A binder for this site on a Desulfovibrionaceae toxin has to solve a mixed chemical problem. Helices and a short stretch of strand place leucines and aromatic rings among lysines, arginine and aspartates, so covering the hydrophobic surface also means accommodating the charges around it. Here the binder was a nanobody (VHH). All structures and outcomes below are computational predictions, with no affinity measurements behind them.

Target sequence: MAKVRITAAAKAHLLDIWAYTEAAWGASQADVYLKDIGAAFDRLAHTPHLGKARPEIHNDYRSLPVKIHVIFYTVTNSATNSVTFVNIIGVLHAKMDVAGRI

Starting nanobody: QVQLVESGGGSVQAGGSLRLSCAASGSTDSIFMMAWFRQAPGKGREGVAVIVGRTFYADAVKGRFTISQDNAKNTLYLQMNSLKPEDTAMYYCAAATRVTSVRRILAPETYQYWGQGTQVTVSS

The predicted pose of the binder on its target:
């Protein structure tokens, strides 16, 4: 099972999603939505290559959709410790142009 | 796999200040958010302050306590000013590694890792 690491940029994206969804749909729905994103991170920890390869963005990038957002991430392996990392690079709105944003 | 060790507790008179520290070690890259909790004798643990890119505070401590962190040192801080006898408690550092119910950021069940605590005693 891989270890999930979340970048500072991805944490900022998650706070923005929380604020937006709370303002638009209320705290209960925002909570459910953020839990859905968290569950997707758990799925990536179990199956790191579940998401689609995105070499047109960067050679190592993969993406996984969750509702109206897309998780962008990389997978790295530590040969020293035999540990796989899922590095969450960003969580962006599905209609957003990703260039320069991750 | 995250280890948390608190320090900086002690005894002060009302109106005084203390600064708590929490050293995090192990798989610290997996930490999503960190918090301070406190527990007075015979009571449950209550959330005091949370940091997750921004800060959140319990009403009882707003304006008096400041949570901060130094990522280079993997250290969380709680600056406690204008201390009152009702602030007397065991203070715990906590870390969460999952994105879960964000409206429950002051709830103890949201956090997977805990330190052993540091005592703060405020005399009148």
């Amino acid at each position: 099972m891989a270890k999930v690491r979340i970048t500072a940029a991805a944490k900022a994206h998650l706070l923005d999603i929380w604020a937006y969804t709370e303002a638009a749909w209320g705290a209960s729905q925002a909570d459910v939505y953020l839990k859905d994103i968290g569950a997707a991170f758990d799925r990536l920890a179990h199956t790191p290559h579940l998401g689609k390869a995105r070499p047109e963005i960067h050679n190592d990038y993969r993406s996984l959709p969750v509702k109206i957002h897309v998780i962008f991430y990389t997978v790295t392996n530590s040969a020293t410790n035999s540990v796989t990392f899922v590095n969450i690079i960003g969580v962006l709105h599905a209609k957003m142009d990703v260039a320069g944003r991750i | 796999q995250v280890q948390l060790v608190e320090s900086g507790g002690g005894s002060v008179q009302a109106g005084g200040s203390l600064r708590l520290s929490c050293a995090a070690s192990g798989s610290t890259d997996s930490i999503f958010m960190m918090a301070w909790f406190r527990q007075a004798p015979g009571k449950g643990r209550e959330g005091v302050a949370v940091i997750v890119g921004r800060t959140f505070y319990a009403d009882a401590v707003k304006g008096r306590f400041t949570i901060s962190q130094d990522n280079a040192k993997n250290t969380l801080y709680l600056q406690m000013n204008s201390l009152k006898p009702e602030d007397t408690a065991m203070y715990y550092c906590a870390a969460a590694t999952r994105v879960t119910s964000v409206r429950r950021i002051l709830a103890p069940e949201t956090y997977q890792y805990w330190g052993q605590g540091t005592q703060v005693t405020v005399s009148s």

Residues are numbered sequentially along each chain, rather than by an antibody scheme. Substitutions always refer to the nanobody, and each round was compared with the current lead, initially the starting design.

## Round 1: S101→P

In CDR3, S101 hydrogen-bonded to target D31. With proline there, predicted affinity was essentially unchanged, and the starting design remained the lead. Proline has no hydroxyl to donate but still rested against D31, which suggests that this hydrogen bond was replaceable.

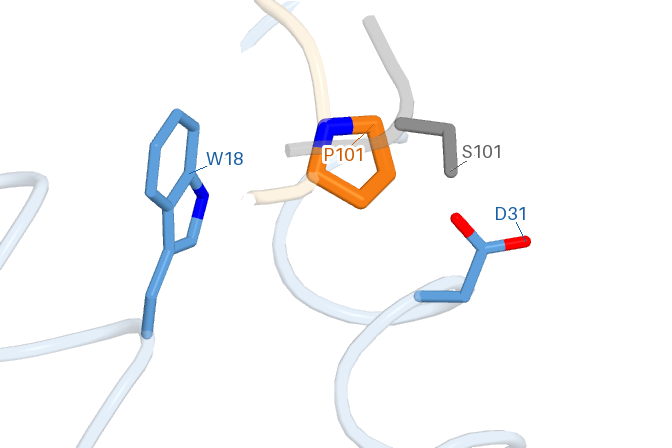
S101→P near target W18 and D31, with the old binder laid onto the new pose, the old side chain gray, the new one orange and target residues blue. These views use one predicted model apiece and draw its polar contacts as dashes; the text follows the consensus of the predictions, so the two can differ.

## Round 2: V52→M + S101→Y

V52 in CDR2 lay against target L15, while S101 bonded to target D31. Predicted affinity decreased when both were enlarged, and the pair was dropped. The variant could not be placed reliably on the target, so crowding at either position is only a guess.

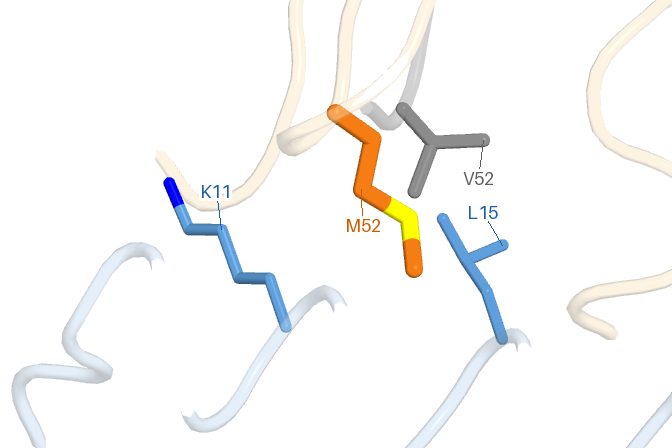
V52→M with target K11 and L15.

## Round 3: V52→I + R103→S

This round changed V52, next to target L15, and CDR3's R103, which leaned on target D31. Predicted affinity was higher, and the variant became the current lead. I52 reached target K11 as well as L15, while S103 touched target W18 and hydrogen-bonded to D31. An extra methyl and a compact hydrogen-bond donor may both have improved the fit, but their contributions could not be separated.

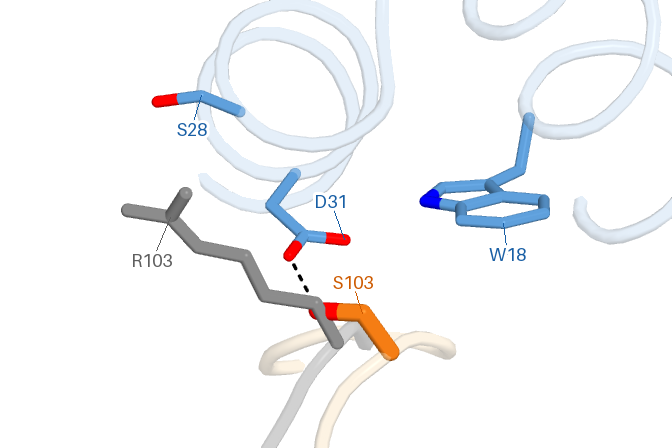
R103→S with target W18, S28 and D31.

## Round 4: I52→Q + R54→F

In CDR2, I52 contacted target K11 and L15, and R54 also contacted L15. The pair lowered predicted affinity sharply and was discarded. No dependable binding geometry emerged. Glutamine may have been too polar beside the leucine, or losing arginine's charge near target D16 may have mattered.

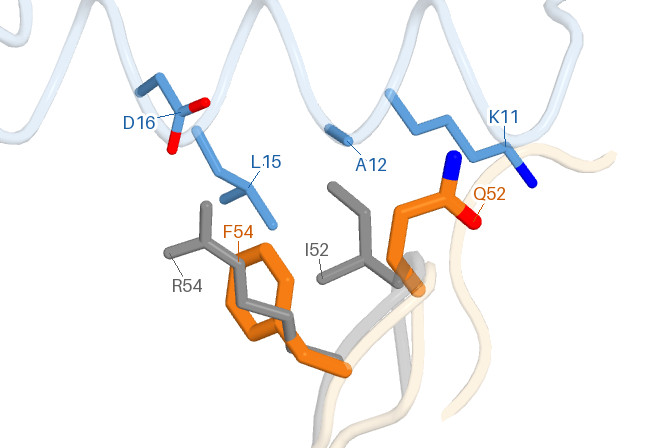
I52→Q + R54→F laid onto the earlier design's pose, with target K11, A12, L15 and D16.

## Round 5: F32→M + I52→V

CDR1's F32 sat against target I6, K11 and L14 and made a backbone hydrogen bond to K11; I52 covered K11 and L15. Predicted affinity fell, so the lead stood. M32 kept only its nonpolar contacts with I6 and K11, and V52 merely grazed the helix. Binder F56 gained target L15, but contacts with target K3, D31 and F41 were lost elsewhere. The replacements probably filled this surface less completely.

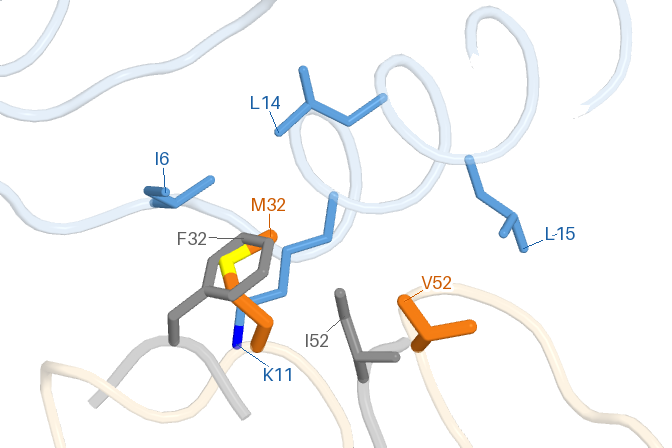
F32→M + I52→V with target I6, K11, L14 and L15.

## Round 6: D29→V + I31→Y

In CDR1, D29 formed a salt bridge with target R5, and I31 only brushed target K11. Predicted affinity stayed about level, and the lead was retained. V29 made no lasting contact, while Y31 formed a backbone hydrogen bond to K11. Binder S30 engaged target R5 and the I6 backbone, and binder R98 paired with target D42, but F32 lost nonpolar contact with I6 and K11. Gains and losses may have cancelled.

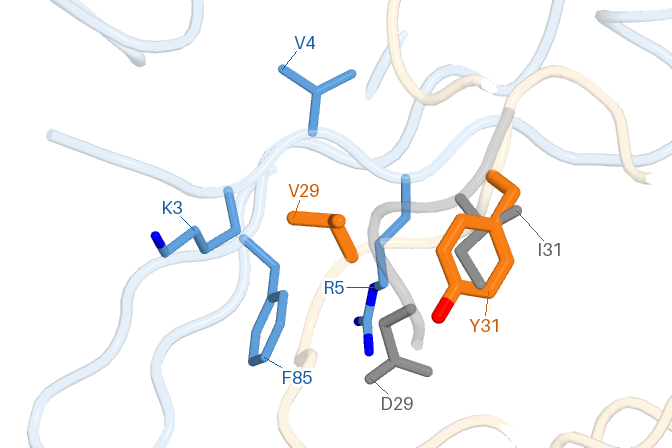
D29→V + I31→Y with target K3, V4, R5 and F85.

## Round 7: F32→M + I105→L

F32, against target I6, K11 and L14, was changed together with CDR3's I105, which had no consistent target contact. The variant had lower predicted affinity and was set aside. M32 kept I6, L14 and the backbone bond but no longer lay against K11. L105 stayed off the target, and binder V99 lost target F41. Both methionine variants had now done worse, hinting that a rigid ring suited position 32, although neither isolated that substitution.

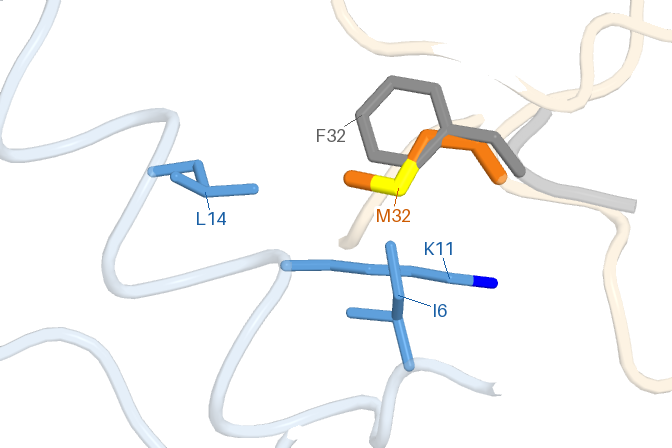
F32→M with target I6, K11 and L14.

## Round 8: F56→M

F56 in CDR2 had no persistent contact with the target. Replacing it with methionine decreased predicted affinity, and phenylalanine stayed. M56 actually reached target L15, so the contacts do not explain the result. The ring may have helped support the loop.

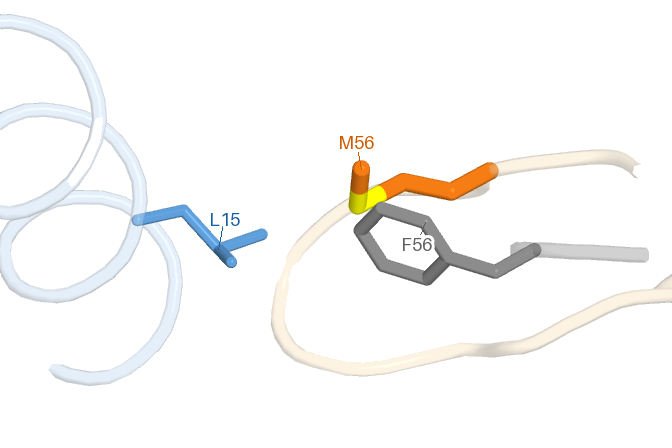
F56→M with target L15.

## Round 9: V102→L

CDR3's V102 nestled among target L15, W18 and L34, with a backbone hydrogen bond to target D31. Leucine increased predicted affinity and was carried forward. Its partners were exactly the same as valine's. The likely difference was fit, with the longer side chain filling this hydrophobic space more fully.

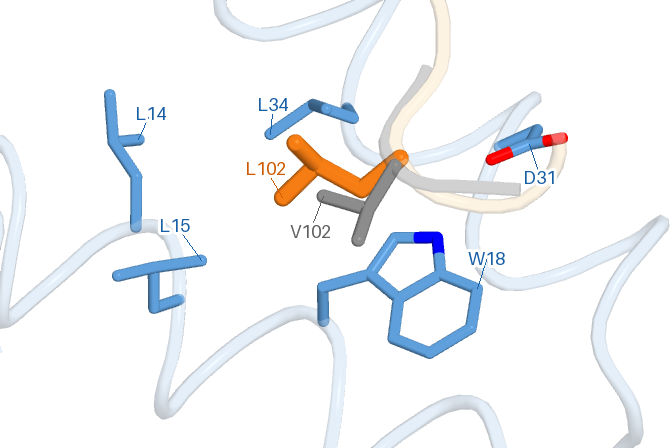
V102→L with target L14, L15, W18, D31 and L34.

## Round 10: G53→A

G53 in CDR2 had no side chain and no regular partner on the target. With alanine, predicted affinity rose, giving a new lead. The methyl settled against target K11 and A12, although binder S27 lost its bond to target K3 and V99 lost target G38. Alanine probably filled a small gap, and may also have stiffened the loop.

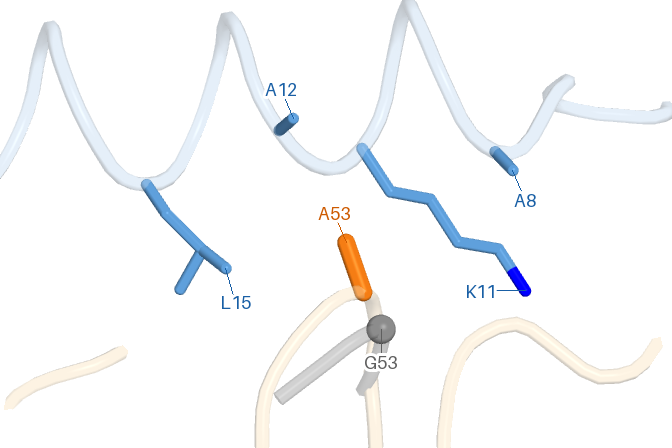
G53→A with target A8, K11, A12 and L15.

## Round 11: I31→L + V99→W

Binder I31 scarcely met target K11, while CDR3's V99 touched target L34 and F41. Predicted affinity was higher, and both substitutions were kept. L31 made a backbone hydrogen bond to K11. W99 spanned target L14, L34, G38 and F41 and hydrogen-bonded to the L34 backbone, while binder L102 lost target L15. Because G38 has no side chain, it plausibly left room for the indole, though tryptophan was never tested alone.

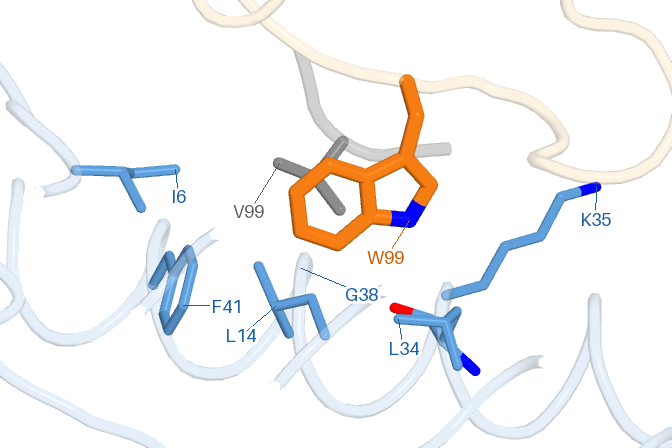
V99→W with target I6, L14, L34, K35, G38 and F41.

## Round 12: D29→T + S30→M

D29 held its salt bridge to target R5, and neighbouring S30 skimmed target K3, V4 and R5. Together the substitutions increased predicted affinity, and the variant took the lead. T29 hardly reached R5, but M30 lay along K3 and R5. Binder R98 also gained target F41 and a hydrogen bond to the G38 backbone. Lysine and arginine have nonpolar stems, and covering them may have helped offset the lost ion pair.

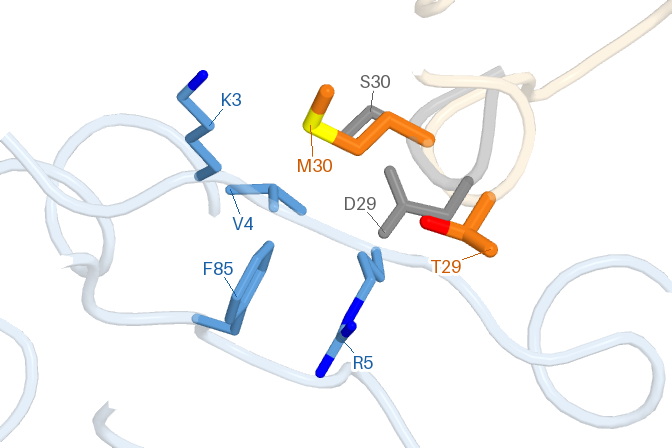
D29→T + S30→M with target K3, V4, R5 and F85.

## Round 13: L102→V

L102 now touched target W18 and L34 and bonded through its backbone to target D31. Predicted affinity was much lower with valine, so leucine stayed. V102 added target L15 but lost the D31 bond. Binder W99 and T100 gained contacts, whereas M30 lost target R5 and R98 lost target G38 and F41. As in round 9, leucine was favored, perhaps because its fit helped seat the whole loop.

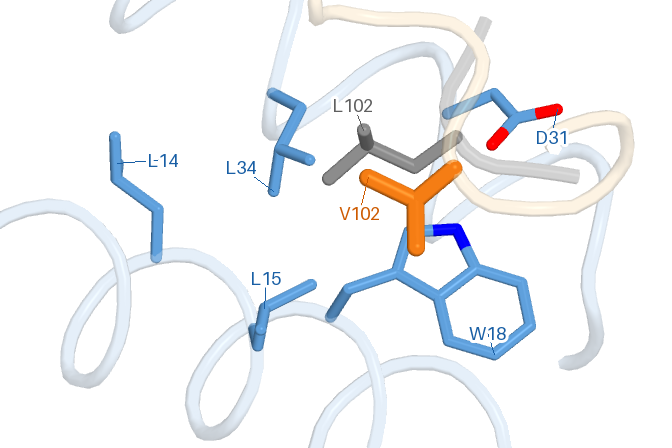
L102→V with target L14, L15, W18, D31 and L34.

## Round 14: A53→E + R54→A

A53 sat against target K11 and A12, while R54 contacted target L15 and formed a salt bridge with target D16. A large decrease in predicted affinity followed, and the pair was rejected. E53 touched target A8 and K11 without forming a salt bridge, A54 only grazed L15, and binder F56 lost L15. Removing the D16 pairing and squeezing a carboxylate into a small space could each have been costly.

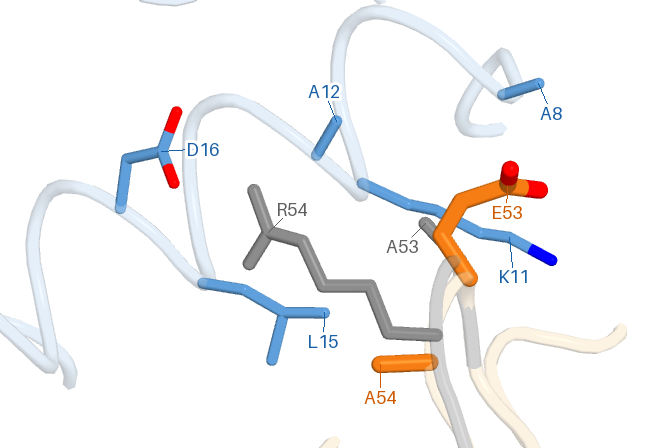
A53→E + R54→A with target A8, K11, A12, L15 and D16.

## Round 15: A53→F

Here A53, beside target K11 and A12, was changed alone. Predicted affinity dropped steeply, leaving the lead unchanged. The model gave no trustworthy arrangement of the complex. A gap that accepted a methyl was probably too shallow for a ring.

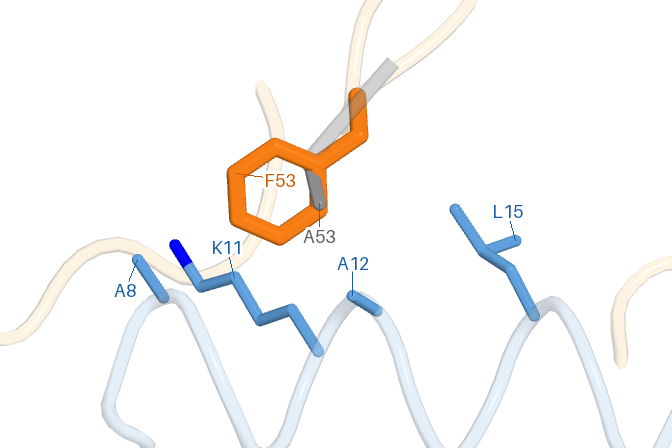
A53→F with target A8, K11, A12 and L15.

## Round 16: L102→I + S103→K

L102 contacted target W18 and L34, S103 contacted W18, and both hydrogen-bonded to target D31. This variant's predicted affinity was far lower, and it was not kept. I102 touched target L15 and W18 but lost L34, K103 merely rested on D31, and their hydrogen bonds disappeared. Binder R98 lost target F41, and W99 lost its L34 backbone bond. Isoleucine's branching near the backbone, lysine's length, or both may have unseated CDR3.

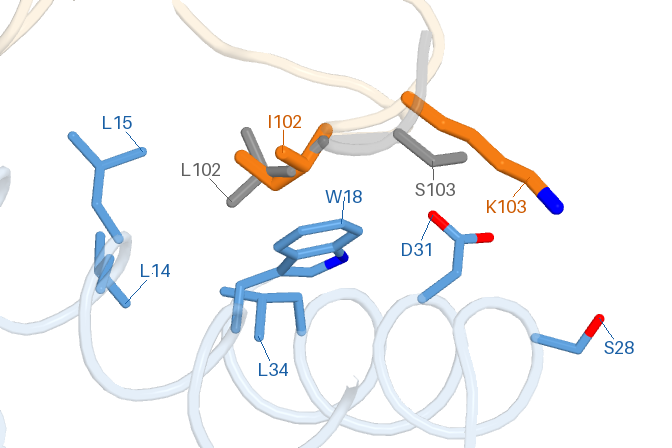
L102→I + S103→K with target L14, L15, W18, S28, D31 and L34.

## Round 17: L31→N + S103→R

Binder L31 made a backbone hydrogen bond to target K11, while S103 touched target W18 and bonded to target D31 through side chain and backbone. Predicted affinity decreased greatly, and the lead held. N31 kept the K11 bond, and R103 reached target W18 and A27 and formed a salt bridge with D31. However, L102 lost its D31 bond and R98 lost target G38 and F41. Arginine may have displaced the loop, though asparagine could share responsibility.

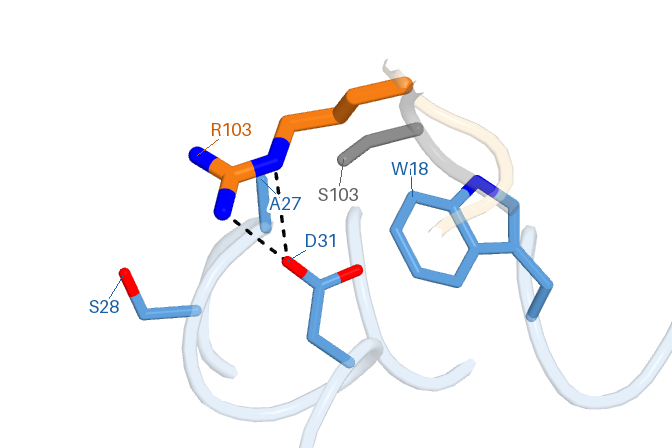
S103→R with target W18, A27, S28 and D31.

## The resulting design

The best design came from round 12 and carried D29→T + S30→M + I31→L + V52→I + G53→A + V99→W + V102→L + R103→S. Its predicted affinity was far higher than the starting nanobody's, and its interface was modelled with confidence.

Final nanobody: QVQLVESGGGSVQAGGSLRLSCAASGSTTMLFMMAWFRQAPGKGREGVAVIIARTFYADAVKGRFTISQDNAKNTLYLQMNSLKPEDTAMYYCAAATRWTSLSRILAPETYQYWGQGTQVTVSS

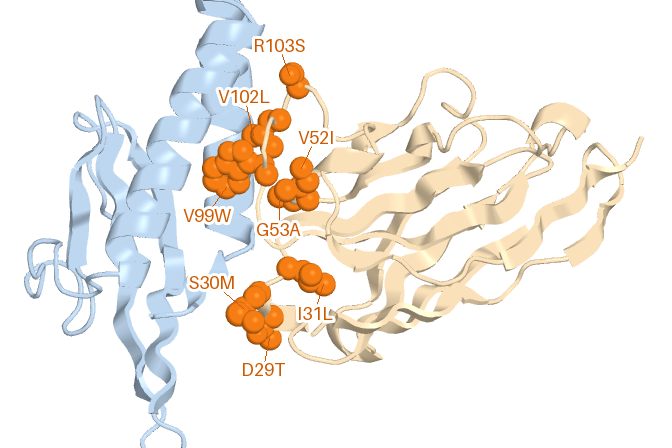
The whole final complex, with the target pale blue, the binder pale orange and side chains that differ from the start as orange spheres.

## What this target wants

The predictions favor a CDR3 that closely fits the target's hydrophobic surface. The best-supported choice is leucine at binder position 102, against target W18 and L34. Paired substitutions also point to tryptophan at 99, over target G38 and F41, and a small hydrogen-bond donor at 103, beside target D31. Binder R98, never varied, pairs with target D42.

In CDR2, the predictions favor isoleucine at 52, alanine at 53, arginine at 54 and phenylalanine at 56, together covering target K11, A12 and L15 and pairing with D16. In CDR1, they lean toward phenylalanine at 32, against target I6 and K11, and methionine at 30, along target K3 and R5.

They disfavor bulk at binder position 53, valine at 102, methionine at 56 and, less certainly, long basic side chains at 103. An added contact or salt bridge did not guarantee higher predicted affinity; the size and shape of each side chain appeared to matter more.